Designing a minibinder against a DUF1877 family protein

The surface this binder covers on its target, a DUF1877 family protein, is a patchwork of strands, loops and helix, with hydrophobic side chains lying beside charged and mostly acidic ones. The binder is 76 residues long and meets it with its first helix, two strands and nearby loops. Every structure and binding effect here is computed, not measured.

The target sequence: MSMSFFLQAFTAAQLEQMRDDPECINTLVDGQQAQAAIDLDYVGDALRIALNGVGFASDEMVGEVLSFGCMLVDPELVKVQAAMLARWDQPRLMARVEEMYNDEEAEEMPDVQVSGPALWPHFVTLQQFYQQAAQQGWAVLIYLA

The starting binder: DNIELQNLAWNFIMDVAFKLVKMTGTKDFRLLEYRIGPGKLEATFESAHGEKYLAEADYDDDFRISNMRIRIRLIN

Co-folded model of the target and the binder:
């Protein structure tokens, strides 16, 4: 059984709702109330490590919701991460994946090792998701399931 | 507020989640609490069957996690 990374986009008003009552995160996610949603499947952990956390980082974790908690990325940090992701292209990702798997001193390895070509379509999905969220002024919620 | 510490906690929770699912064959967990102490990370998960799992790890000045261990905490 493998874990999937899910990202969902919410309005600033929905983010404030989550901050006022974290329990509503369960309802918003289960009720499919997101403005946009992507599933990075089992390759999300490999993407996270390859990207050195870009697209997966925040200073706001909510631990008491969903199976394994979630990270909330506010709209300003969404814009920052979208800009950082925009600097990546296919050659850069391929080189990073090769570096990641050949690094004898690697401190972190993904749960499932995935080739660069297999990762690329998922990276494009993540990049486009962030671009849309940034353009709309949305927050992002990241969770495992 | 400290982005490095929050990302550290999230990375820890993710690593624990991957291991718990492999250990138990289920994703039906609930994170009950987590704590970032000086050089220490702790989290408690509850399975759908009421079993509690305590995860612990160390972290260093570069926010690298090591010595991760998971055990069943309580049968209440």
């Amino acid at each position: 059984m493998s874990m999937s990374f899910f990202l969902q986009a919410f309005t600033a008003a929905q983010l404030e709702q989550m901050r006022d009552d974290p329990e509503c995160i369960n309802t918003l996610v289960d009720g499919q109330q997101a403005q946009a949603a992507i599933d990075l499947d089992y390759v999300g952990d490999a993407l996270r490590i390859a990207l050195n956390g870009v697209g997966f980082a925040s200073d706001e974790m909510v631990g008491e919701v969903l199976s394994f908690g979630c990270m909330l990325v506010d709209p300003e940090l969404v814009k920052v991460q979208a800009a950082m992701l925009a600097r990546w292209d296919q050659p850069r990702l391929m080189a990073r994946v090769e570096e990641m798997y050949n690094d004898e001193e690697a401190e972190e390895m993904p749960d499932v090792q995935v080739s660069g070509p297999a990762l690329w379509p998922h990276f494009v999905t993540l990049q486009q998701f962030y671009q849309q969220a940034a353009q709309q002024g949305w927050a992002v919620l990241i969770y495992l399931a | 507020d400290n982005i490095e510490l929050q990302n550290l906690a999230w990375n820890f929770i993710m690593d624990v989640a991957f291991k718990l699912v492999k250990m138990t064959g289920t994703k039906d967990f609930r994170l009950l609490e987590y704590r970032i102490g000086p050089g220490k990370l702790e989290a408690t998960f509850e399975s759908a069957h009421g079993e509690k799992y305590l995860a612990e790890a160390d972290y260093d000045d570069d926010f690298r996690i090591s010595n991760m261990r998971i055990r069943i905490r309580l049968i209440n």

All mutations are in the binder. Each variant is made from, and compared with, the working design, meaning the best one so far.

1. N7L/M14G changes two helix residues. Asn7 hydrogen-bonds to the backbone of target Ser58, and Met14 rests against target Phe5, Arg48 and Leu144. How does the variant compare with the working design? Prediction: it falls short. No reliable bound structure emerges. Leucine's side chain cannot hydrogen-bond and glycine has none to pack, so either loss could be responsible.

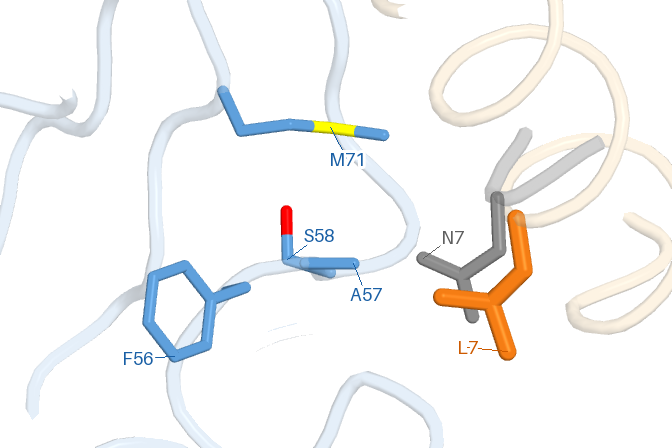
N7L near target Phe56, Ala57, Ser58 and Met71, with the old side chain gray, the new one orange and the target's residues blue. The close-ups each come from a single predicted structure, whose polar contacts are dashed; only those that persist from model to model count as bonds in the text.

2. Q6R/G25W replaces Gln6, which lies against target Asp59, and Gly25, a loop residue that grazes target Met1. Is it fair to say this variant binds better? Prediction: no, it underperforms. Its position on the target is uncertain. Arginine beside an aspartate looks attractive, but it may not fit, or tryptophan may strain a loop that needs glycine's flexibility.

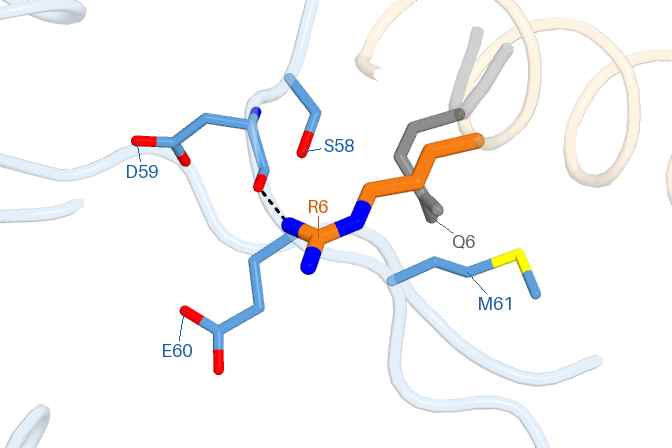
Q6R near target Ser58, Asp59, Glu60 and Met61.

3. D1N/F18V/F29L/Y34Q removes three aromatic rings. Phe18 touches target Met3, Asp45 and Asp111, Phe29 meets target Ser67 and Phe68, and Tyr34 covers target Met61 and Gly63. Asp1 has no lasting contact. Would this hurt binding? Prediction: yes, it should. The model finds no convincing placement, perhaps because so much packing surface goes at once.

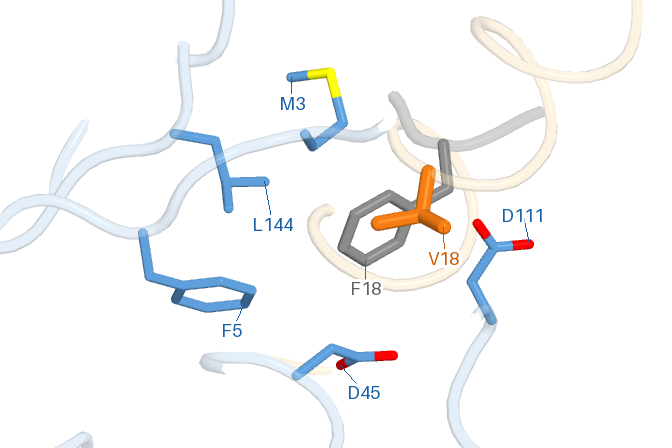
F18V with target Met3, Phe5, Asp45, Asp111 and Leu144.

4. A17R/F18L alters Ala17, which sits against target Phe68, and Phe18, beside target Met3, Asp45 and Asp111. Would you expect it to help the binder engage? Prediction: no, it should hinder engagement badly. There is no dependable complex to inspect. A long, charged arginine probably fits poorly where alanine meets an aromatic ring, though the leucine may contribute.

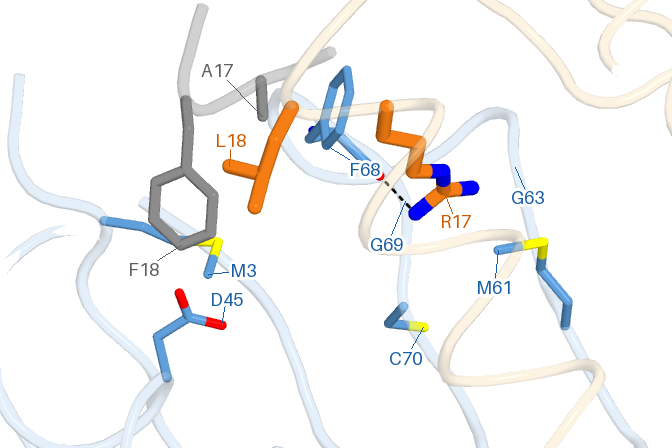
A17R and F18L with target Met3, Asp45, Met61 and Phe68.

5. D1N/D15V/F29W/R64T changes Asp1, which has no steady partner; Asp15, near the like charge of target Glu108; Phe29, on target Ser67 and Phe68; and Arg64, salt-bridged to target Glu107. How does its affinity compare? Prediction: it closely matches the working design, which stays. Trp29 keeps the old contacts, and Thr64 still touches Glu107. Removing a repulsion may offset losing the salt bridge.

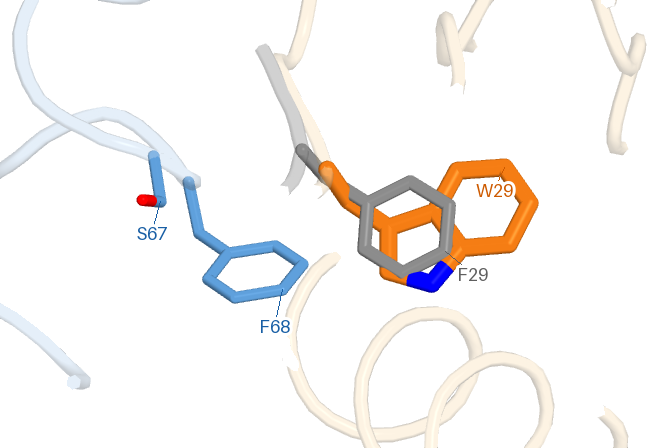
F29W beside target Ser67 and Phe68.

6. N2I/I65F swaps Asn2, which brushes target Asp59, and Ile65, a loop residue without a steady contact. Does this variant outperform the working design? Prediction: yes, and it becomes the new working design. Ile2 has no consistent partner and Phe65 only skims target Glu107 and Glu108, so their contacts explain little. The benefit may be indirect: binder Asp15 gains a salt bridge to target Arg48, despite nearing Asp45, and binder Phe18 reaches target Phe5.

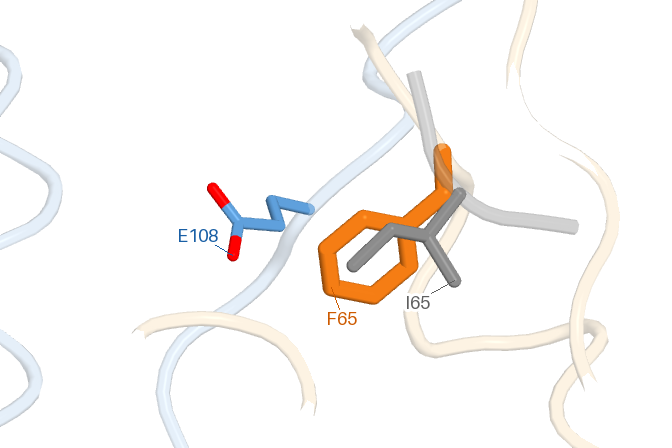
I65F near target Glu108.

7. I3Y/Q6S/E33K/Y34I changes Ile3 and Gln6, both against target Asp59, along with Glu33, which has no regular partner, and Tyr34, on target Met61. Would it weaken the binder's hold? Prediction: no, it should help, and all four mutations carry forward. Tyr3 spreads over target Ser58, Asp59 and Leu77, while Ser6 hydrogen-bonds to the Asp59 backbone. Lys33 stays free and Ile34 hardly reaches Met61, suggesting that the gain comes from the start of the helix.

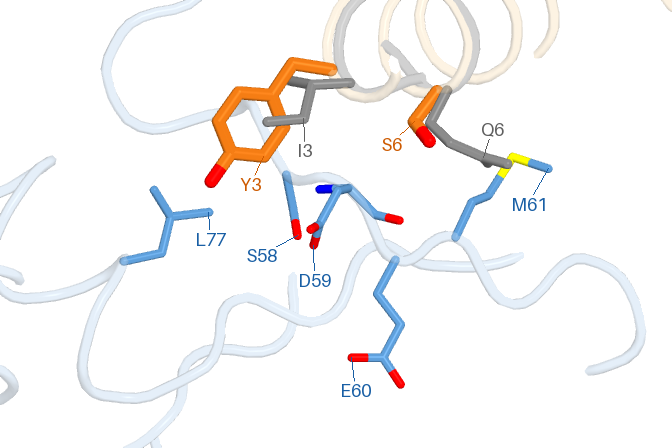
I3Y and Q6S with target Ser58, Asp59, Met61 and Leu77.

8. D15E/R69K keeps both charges. Asp15 pairs with target Arg48 while lying near target Asp45 and Glu108, and Arg69 pairs with target Glu107. Should these swaps help? Prediction: no, they should hinder binding. Glu15 keeps the same attraction and repulsions, but Lys69 loses the salt bridge. Arginine's longer reach and broader charged tip may be what make that pairing possible.

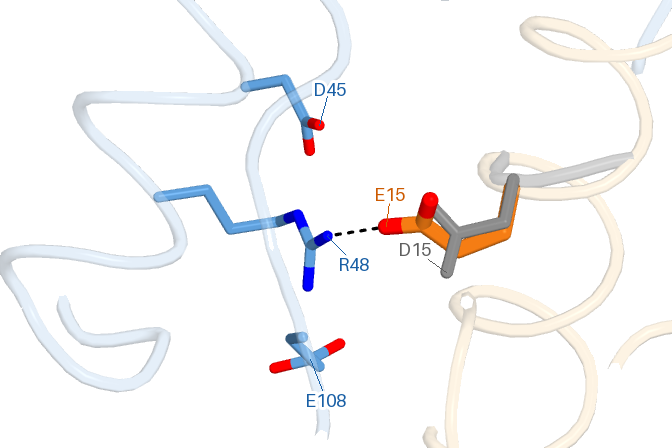
D15E among target Asp45, Arg48 and Glu108.

9. I2F/F45Y enlarges Ile2, which now touches target Asp59, and Phe45, a strand residue against target Phe68. How does this variant measure up? Prediction: it trails the working design. Both new residues keep the same partners, so the contacts leave the drop unexplained. One possibility is that tyrosine's hydroxyl is unwelcome in a hydrophobic spot.

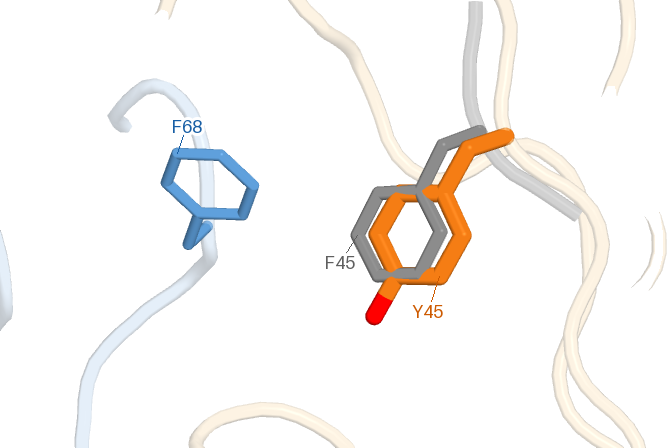
F45Y beside target Phe68.

10. M14Y/R30K replaces Met14, set against target Phe5, Arg48 and Leu144, and Arg30, which just reaches target Ser67. Can we say it binds better? Prediction: yes, and it takes over as the working design. The binder shifts on the target. Tyr14 contacts target Met3, Asp45, Asp111 and Leu144, and Lys30 lies against target Glu64. Binder Tyr3 and Ser6 leave target Asp59, with Tyr3 picking up target Val54, Ala57 and Gln81. Tyrosine's ring and polar tip plausibly suit this mixed patch, though either mutation could drive the gain.

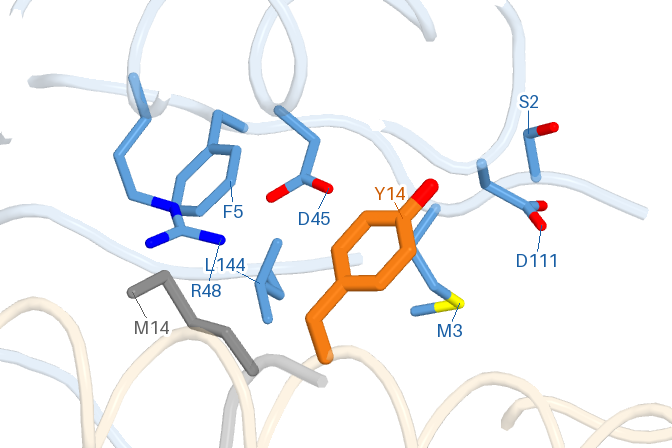
M14Y with target Met3, Phe5, Asp45, Arg48, Asp111 and Leu144.

11. S6A/A9G/N11H/F45Q changes Ser6, now touching target Ala57 and hydrogen-bonded to the Ser58 backbone; Ala9, grazing target Met61 and Met71; Asn11, against target Glu108; and Phe45, on target Phe68. Would this hurt? Prediction: yes, severely. The binder moves, His11 meets target Arg48, and binder Tyr3 loses target Val54, Ala57 and Gln81. Ala6 cannot make serine's hydrogen bond, Gly9 may loosen the helix, and Gln45 puts a polar group against Phe68. Any of these could contribute.

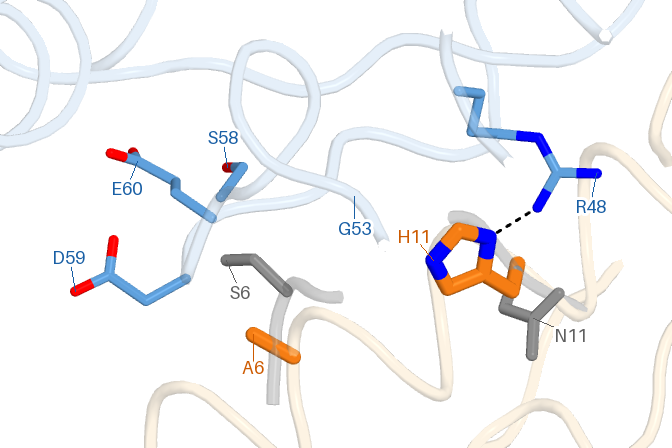
S6A and N11H near target Arg48, Ser58 and Asp59, with the old binder laid onto the new pose.

12. Y3T/I13E/F29M/F45Y replaces Tyr3, which spans target Val54, Ala57, Gln81 and Met84; Ile13, on target Leu144; and Phe29 and Phe45, both on target Phe68. Would you expect better engagement? Prediction: no, it should be far worse. Thr3 reaches only target Gly53, and Glu13 makes glancing contact with Phe68 and Leu144, while Met29 and Tyr45 keep their partners. The likeliest costs are the missing ring at position 3 and a charge among hydrophobic residues.

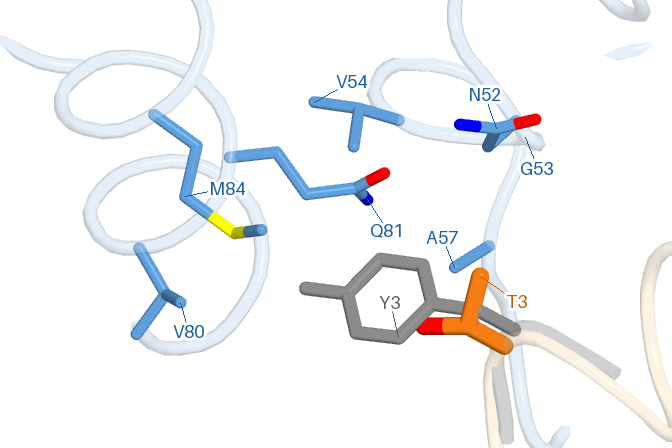
Y3T with target Gly53, Val54, Ala57, Gln81 and Met84.

13. N7D/I34Q changes Asn7, now hydrogen-bonded to target Arg48, and Ile34, which rests on target Met61. Where does its affinity stand? Prediction: below that of the working design. Asp7 forms a salt bridge with Arg48 but also sits near negatively charged target Glu108, and Gln34 only brushes Met61 and Gly63. Repulsion and weaker packing may together outweigh the new ion pair.

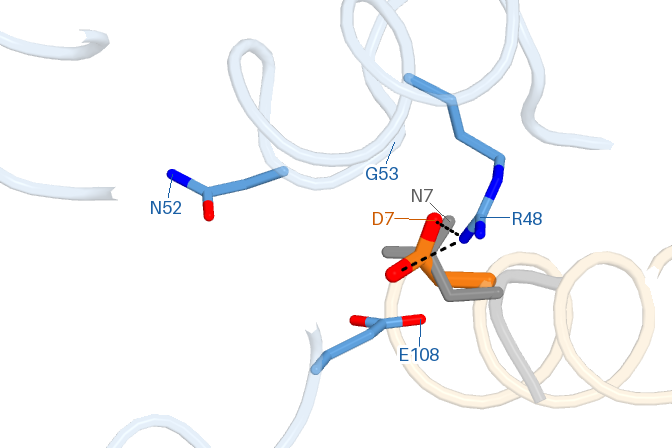
N7D with target Arg48, Asn52, Gly53 and Glu108.

14. A17S/F45V alters Ala17, tucked against target Met3 and Phe68, and Phe45, which also meets Phe68. Is this variant the stronger binder? Prediction: no, it underperforms. Ser17 keeps the same neighbors but brings a hydroxyl into hydrophobic surroundings, and Val45 scarcely reaches Phe68. Both changes probably make a poorer cover for that ring.

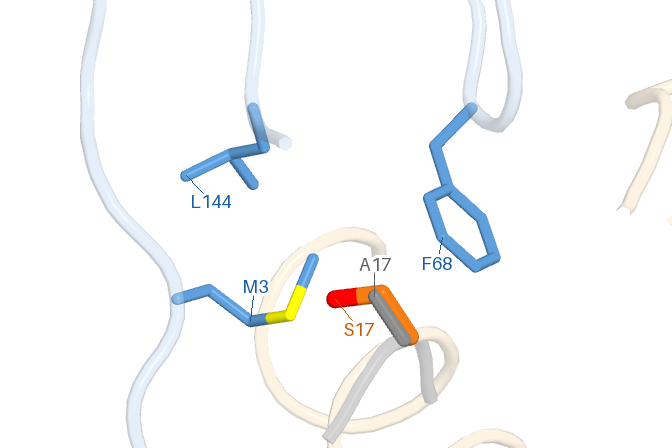
A17S with target Met3, Phe68 and Leu144.

15. S6G/K30R replaces Ser6, which touches target Ala57 and bonds to the Ser58 backbone, and Lys30, against target Glu64. Would it harm binding? Prediction: yes, by a wide margin. Gly6 loses the hydrogen bond and Arg30 only grazes target Ser67. Binder Leu31 also loses its backbone bond to Glu64. The helix and the strand both seem to loosen their grip, so neither mutation can take all the blame.

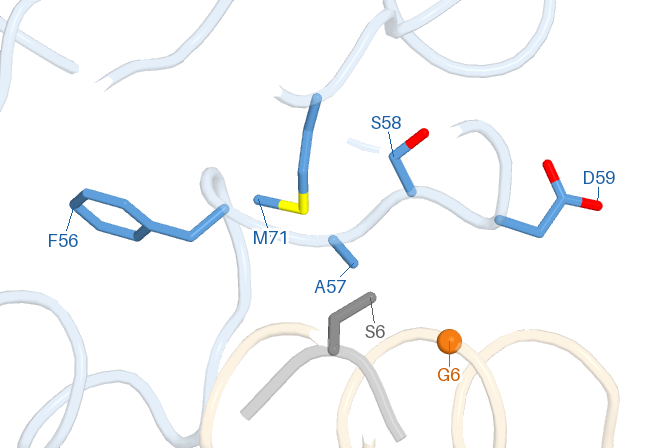
S6G near target Phe56, Ala57, Ser58, Asp59 and Met71.

16. A9V/N11S changes Ala9, in light contact with target Met61 and Met71, and Asn11, which lies against target Glu108. Would you expect it to help? Prediction: yes, it should, and both mutations are kept. Val9 settles against Met71, and Ser11 hydrogen-bonds to Glu108. A little more hydrophobic bulk and a short hydrogen-bond donor each appear to suit their neighbor, although they are only tested together.

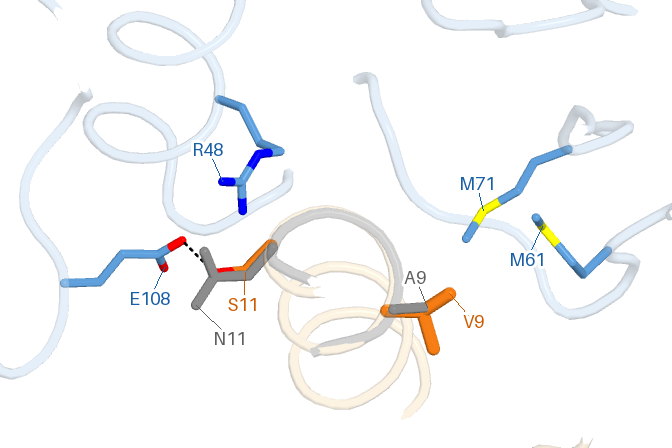
A9V and N11S with target Arg48, Met61, Met71 and Glu108.

That variant is the best overall. It carries N2I/I3Y/Q6S/A9V/N11S/M14Y/R30K/E33K/Y34I/I65F, has a confidently modelled interface, and is predicted to bind far better than the starting design.

The final binder: DIYELSNLVWSFIYDVAFKLVKMTGTKDFKLLKIRIGPGKLEATFESAHGEKYLAEADYDDDFRFSNMRIRIRLIN

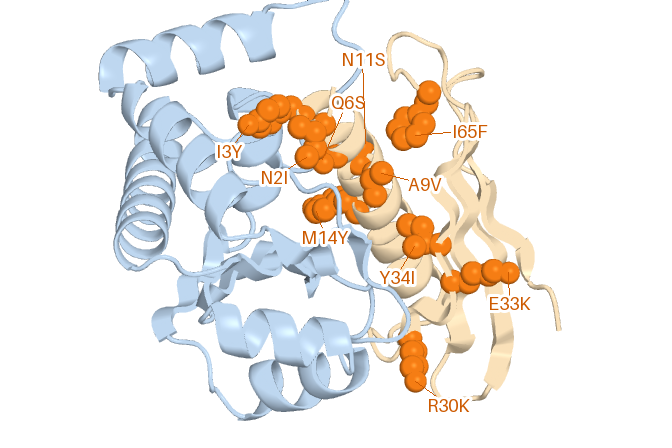
The final complex, with the target pale blue, the binder pale orange and the side chains that differ from the start as orange spheres.

So what does this target want? Mutations always come in groups here, so single-position preferences are inferences. The predictions favor a helix with three large aromatics: Tyr3 across target Val54, Ala57, Gln81 and Met84; Tyr14 between target Met3, Leu144, Asp45 and Asp111; and Trp10, never mutated, among target Phe5, Arg48, Phe56, Met71, Ile142 and Leu144. Around them, the favored polar residues are small and neutral: Ser6 for the target Ser58 backbone, Asn7 for target Arg48 and Ser11 for target Glu108.

The predictions also favor hydrophobic cover for target Met61, Met71 and Phe68, supplied by binder Val9, Ile13, Ala17, Phe29, Leu31, Ile34 and Phe45. Along the edge, binder Lys27, Phe29 and Leu31 make backbone hydrogen bonds to target Ser67, and Lys30 meets target Glu64. They argue against glycine in the binding helix, charged or polar groups at positions 13 and 17, smaller side chains at 3 and 18, and an acid at 7, where it lies near target Glu108. Every variant that replaces Ser6 or Phe45 is predicted to bind less well.